The binder covers a surface of the glucitol operon repressor from Pseudomonadota where a helix lies beside a β-strand, presenting both hydrophobic side chains and backbone available for hydrogen bonding. All structures and binding outcomes here come from computational prediction, and none has been measured experimentally.

Target sequence: MPNQKDIAAESGAPMIPEQRRELMLRQLRKHQVLSVHQLMDMFDCSHMTIRRDIALLEQEGRVYSVTGGVRIASQLHSEPSHQLKAVVELPQKQAMAKLAARLLHADMTIYLDAGTSTLEIVPHIKALSGMTVVTNDFGIVQALIDAPHVTVIHTGGQLDHSNQSCVGGLAVATLRQVVTDIAFISTSS

Starting 63-residue minibinder: MYKVMVNIKDGGFEMPIVLRIRASSKEDAIRKAKDRLRDPVREYFPRNVDEMPADPEEVPENQ

In the starting model, the binder's second strand pairs with the target strand through backbone hydrogen bonds from P16, V18 and R20 to target I185, A183 and D181. Binder L37, R42 and F45, on the helix, lie against the target helix around L99, R102 and L103. Each step applies several substitutions to the best design so far and is judged against it.

Step 1 combines F13I, L19G, E61I and N62S. On the second strand, F13 rests on target E89 and Q92, and L19 on target I182; in the tail, N62 grazes target V179 and E61 has no stable contact. The set is predicted to be strongly harmful, and no reliable complex forms. Lost hydrophobic surface and a flexible glycine in the pairing strand are plausible causes.

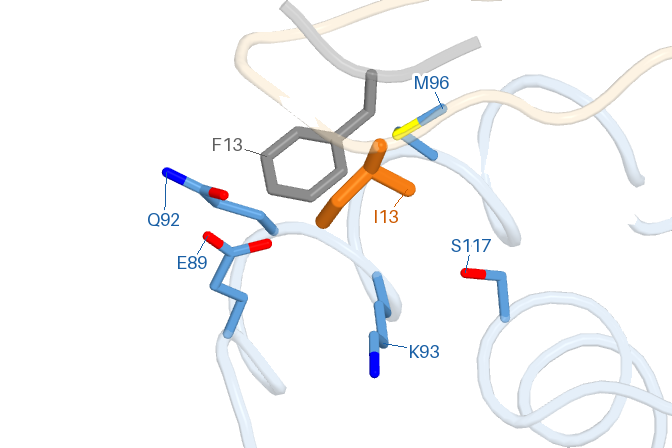
F13I near target E89, Q92 and M96, with the old side chain gray, the new one orange and target residues blue. Here and below, any dashes link polar atoms that lie close in one sampled model; only those that persist from model to model count as bonds in the text.

Step 2 makes K26D and D39E at helix positions that lack steady target contacts. This pair is predicted to be harmful. The binder shifts and E39 brushes target R102, but the contacts do not explain the decline.

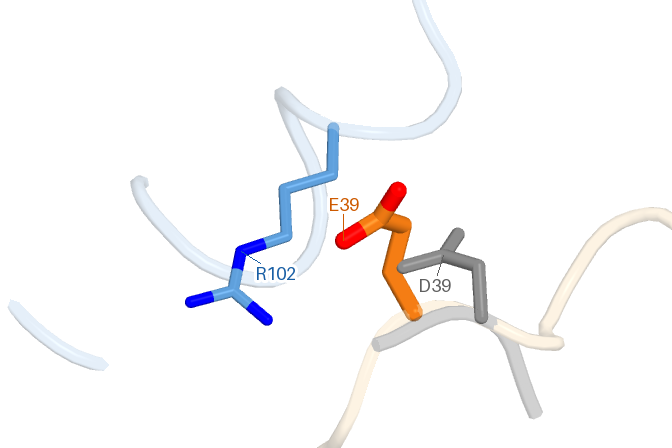
D39E beside target R102, with the old binder overlaid on the new pose.

Step 3 introduces K9R, D10S, M15Y and R36H. M15 sits among target M96, S117, T118, I121 and F184, and D10 lies on target L99. K9 only skims target M96, as R36 does L103, M108 and I182. The combination is predicted to be very harmful, leaving no dependable pose. A rigid tyrosine may fit poorly where flexible methionine sat, although its effect is not isolated.

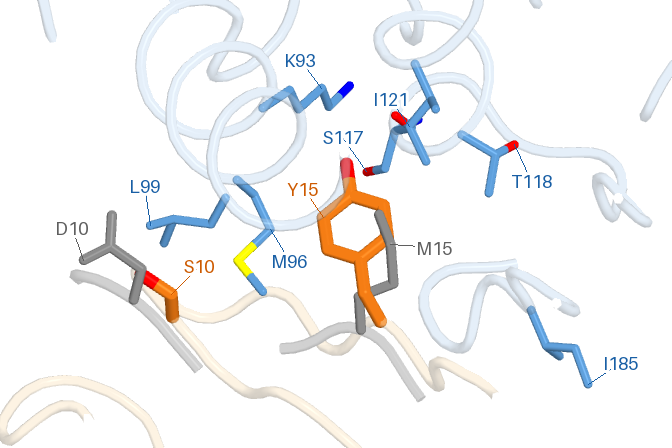
M15Y and D10S with target M96, L99, S117, T118 and I121.

Step 4 pairs R36K with P40L, both on the helix, where R36 makes only those glancing contacts and P40 makes no steady ones. The change is predicted to be strongly helpful and is carried forward. K36 stays clear of the target, while L40 settles against target L99, R102 and L103. In the shifted pose, binder E14, Y44 and F45 gain contacts with target T187, K98 and A95, respectively, although a few others lapse, including the R20 backbone bond. Leucine probably covers exposed hydrophobic surface and makes a more regular helix than proline, but R36K may also contribute.

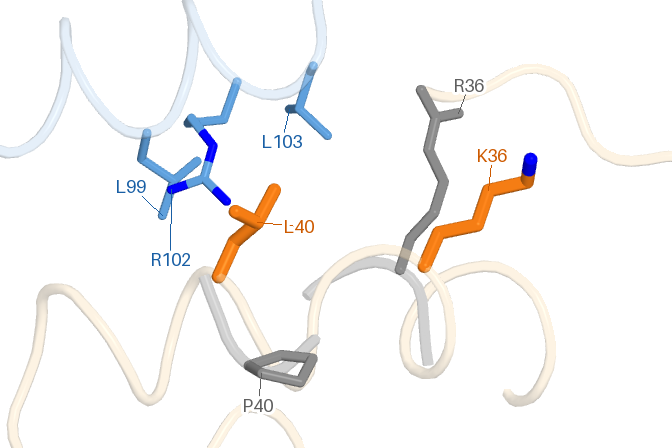
P40L and R36K with target L99, R102 and L103.

Step 5 makes M52Y in a loop and P56A in the third strand, where neither original residue holds a target contact. The pair is predicted to be helpful and is kept. The new residues make no stable contact either, so any benefit is presumably indirect, perhaps through the binder's own fold.

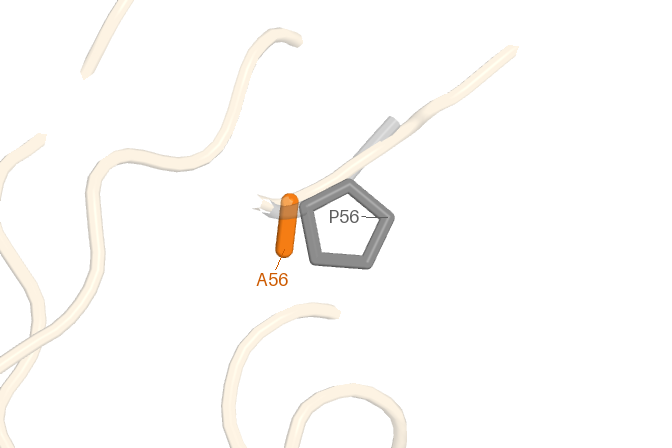
P56A, with no target residue near enough to draw.

Step 6 applies D10E and E14R. At this point D10, on the first strand, lies against target Q92, and E14 against target T187. The substitutions are predicted to be markedly harmful. E10 moves onto target M96, R14 only brushes M96, I185 and T187, and binder I8 and I17 lose M96, despite gains elsewhere. The longer charged side chains may disturb the hydrophobic packing around this methionine.

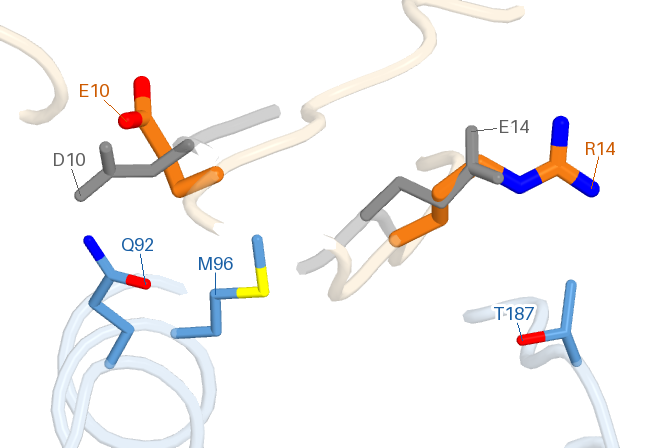
E14R and D10E with target Q92, M96 and T187.

Step 7 combines L19R, L37F, Y44W and Q63L. L19 contacts target I182 and L37 target L103. Y44 lies on target K98 and L99 and hydrogen-bonds to R102, while the terminal Q63 grazes target R176, V178 and V179. Together they are predicted to be strongly harmful. R19 and F37 keep the same partners and L63 still skims V179, but the pose shifts and W44 trades the tyrosine's contacts for target A95. Losing the hydrogen bond to R102 and placing a charge against I182 could both be costly.

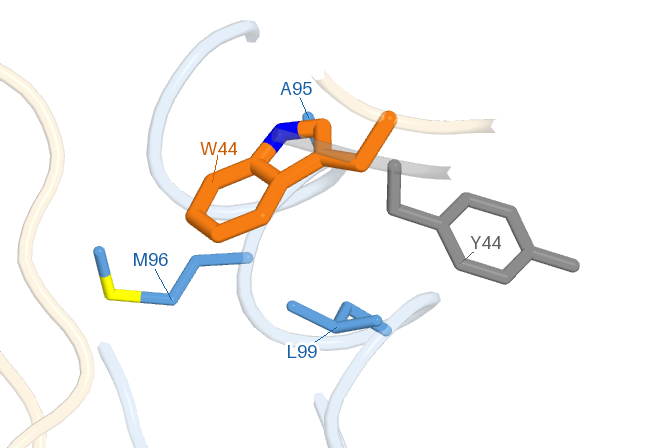
Y44W with target A95, M96 and L99.

Step 8 introduces M15N, V18F, L40W and Q63I. M15 is nestled against target M96, S117, T118 and F184, V18 pairs with target A183, L40 covers target L99, R102 and L103, and Q63 remains peripheral. This set is predicted to be severely harmful, and the binder finds no credible placement. Asparagine is probably too short and polar to replace methionine, and the aromatic rings may crowd their sites.

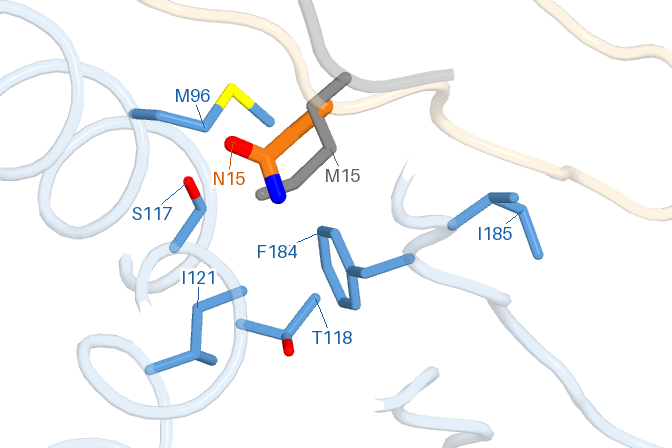
M15N with target M96, S117, T118 and F184.

Step 9 makes V18W and N62L. V18 both rests on and backbone-bonds to target A183, and N62 lightly touches target V179. The result is predicted to be harmful. W18 keeps the bond and extends to target I185, L62 now lies on V179, and the binder shifts. The added contacts do not account for the loss, though the bulky ring may strain the pairing.

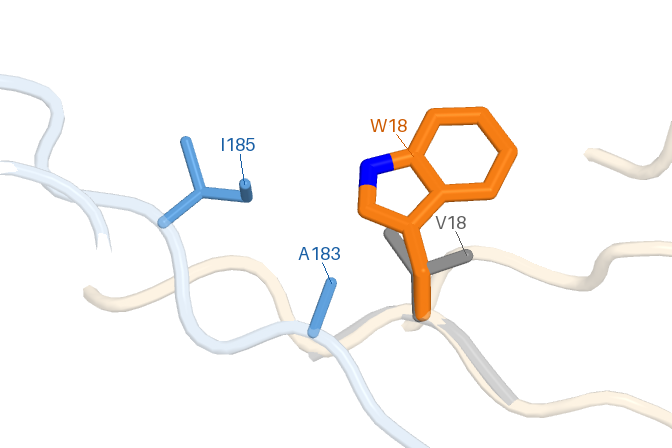
V18W with target A183 and I185.

Step 10 applies P16D and V18E along the pairing strand. P16 backbone-bonds to target I185 and lies against I185 and T187, while V18 engages target A183. The pair is predicted to be very harmful. Both backbone bonds survive in a shifted pose, but D16 lacks the proline's packing, and binder F13 and I17 lose target M96. Carboxylates likely suit the nonpolar side chains of I185 and A183 poorly.

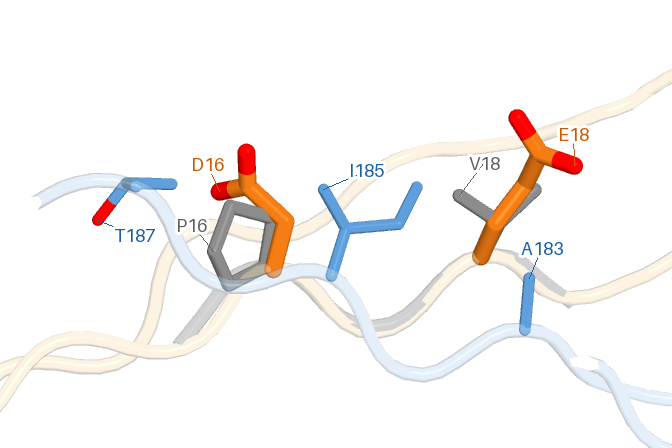
P16D and V18E with target A183, I185 and T187.

Step 11 pairs L19Y, at the contact with target I182, with L40E, at the contact with target L99, R102 and L103. These are predicted to be strongly harmful, and no well-defined complex emerges. Glutamate could in principle pair with R102, but burying it against the target's leucines is probably unfavorable, and tyrosine may be too large beside I182.

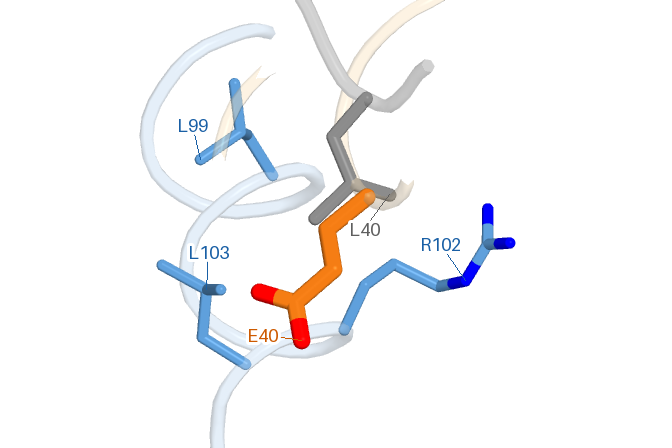
L40E with target L99, R102 and L103.

Step 12 combines K3H in the first strand, D28E in the helix, P46G in a loop and A54S in the third strand. None of the original residues touches the target consistently. The set is predicted to be helpful and becomes the best design so far. Of the new residues, only H3 makes a contact, with target T67. As the pose adjusts, binder V18 also reaches T67, R20 regains its backbone bond to target D181, and E57 forms a salt bridge with target R51. This wider footprint may explain the gain, which cannot be assigned to one substitution.

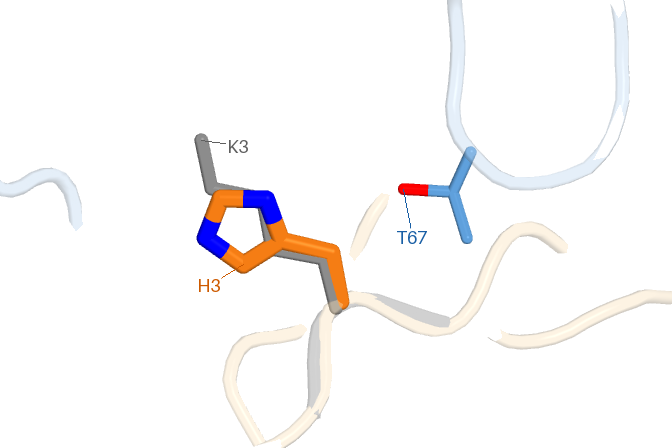
K3H beside target T67.

Step 13 makes R20I and E57R. R20 lies along target V179 and D181 and backbone-bonds to the latter, and E57 holds the salt bridge to target R51. The change is predicted to be highly harmful, with no trustworthy pose. R57 would face a like charge, and I20 removes a positive charge near D181, so poorer charge matching is a likely cause.

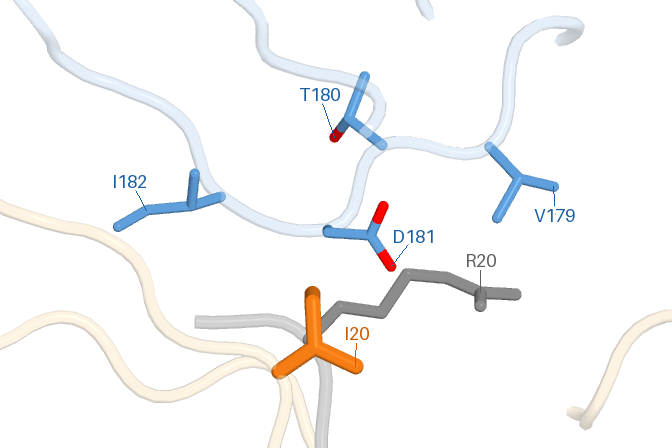
R20I with target V179, D181 and I182.

Step 14 introduces M5Q, M15Y, P16V and D55H. M15 contacts target M96, S117, T118 and F184, and P16 target I185 and T187; D55 grazes target H37, and M5 has no stable partner. The group is predicted to be strongly harmful. Y15 retains only M96 and S117, V16 keeps I185 but loses T187, and Q5 and H55 make no steady contact. The binder shifts, gaining a backbone bond from E14 to T187, while its I8 and F13 leave M96. Tyrosine seems unable to reach the recess that methionine occupies.

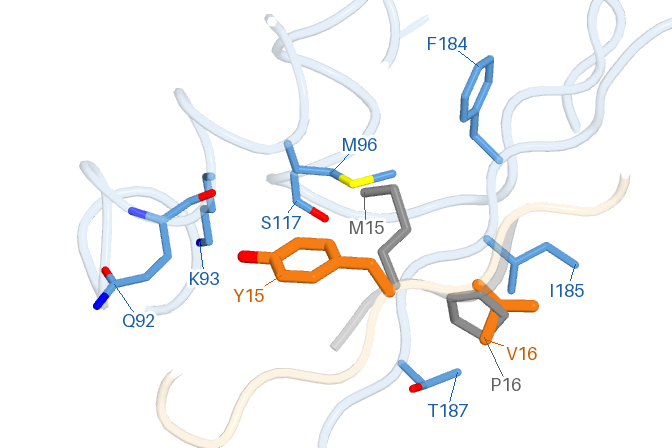
M15Y and P16V with target M96, S117, F184, I185 and T187.

Step 15 applies V41A and F45Y on the helix. V41 skims target L99, and F45 covers target A95, M96 and L99. The pair is predicted to be very harmful. A41 loses contact, Y45 keeps only L99, and binder D10, E14 and I17 also lose contacts. The added hydroxyl may be poorly accommodated on this nonpolar patch, and the smaller alanine may leave a gap.

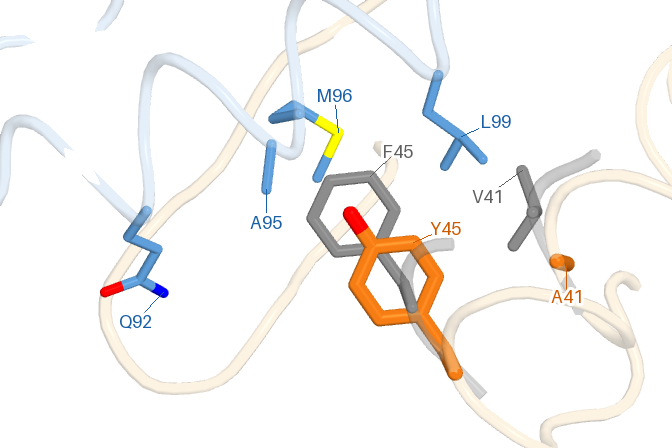
F45Y and V41A with target A95, M96 and L99.

The best design overall comes from step 12 and carries K3H, D28E, R36K, P40L, P46G, M52Y, A54S and P56A. It is predicted to bind far better than the starting design, with a confidently modelled interface.

Final sequence: MYHVMVNIKDGGFEMPIVLRIRASSKEEAIRKAKDKLRDLVREYFGRNVDEYPSDAEEVPENQ

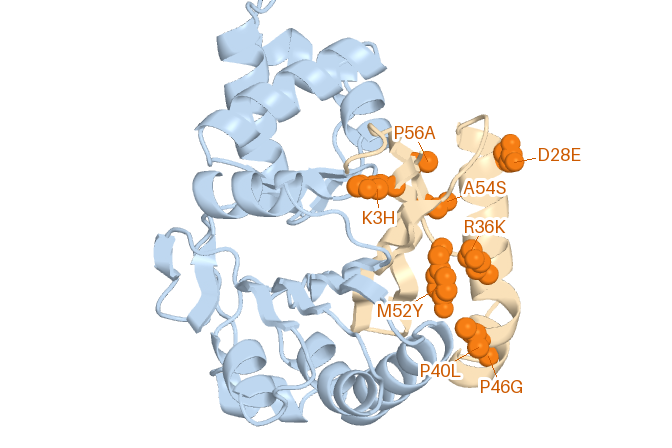
The final complex, with the target pale blue, the binder pale orange and side chains that differ from the start as orange spheres.

The predictions favor a binder that pairs a strand with target D181, A183 and I185 and lays a hydrophobic helix face over target A95, M96, L99 and L103. On the binder strand, they favor aromatic F13 near target Q92 and M96, flexible M15 and aliphatic I17 against M96 and F184, and compact nonpolar P16, V18 and L19 along the target strand. On the binder helix, they favor leucines at 37 and 40, phenylalanine at 45, and a tyrosine at 44 that can hydrogen-bond to target R102. Charges appear best placed at the rim, with binder R20 near target D181, E43 paired with target R102 and E57 with target R51.

Because substitutions were always made in groups, these preferences are inferences. The predictions argue against charged or polar groups at the nonpolar contacts, larger rings at binder positions 15, 18, 19 and 40, glycine in the pairing strand, and changes that loosen the packing around target M96.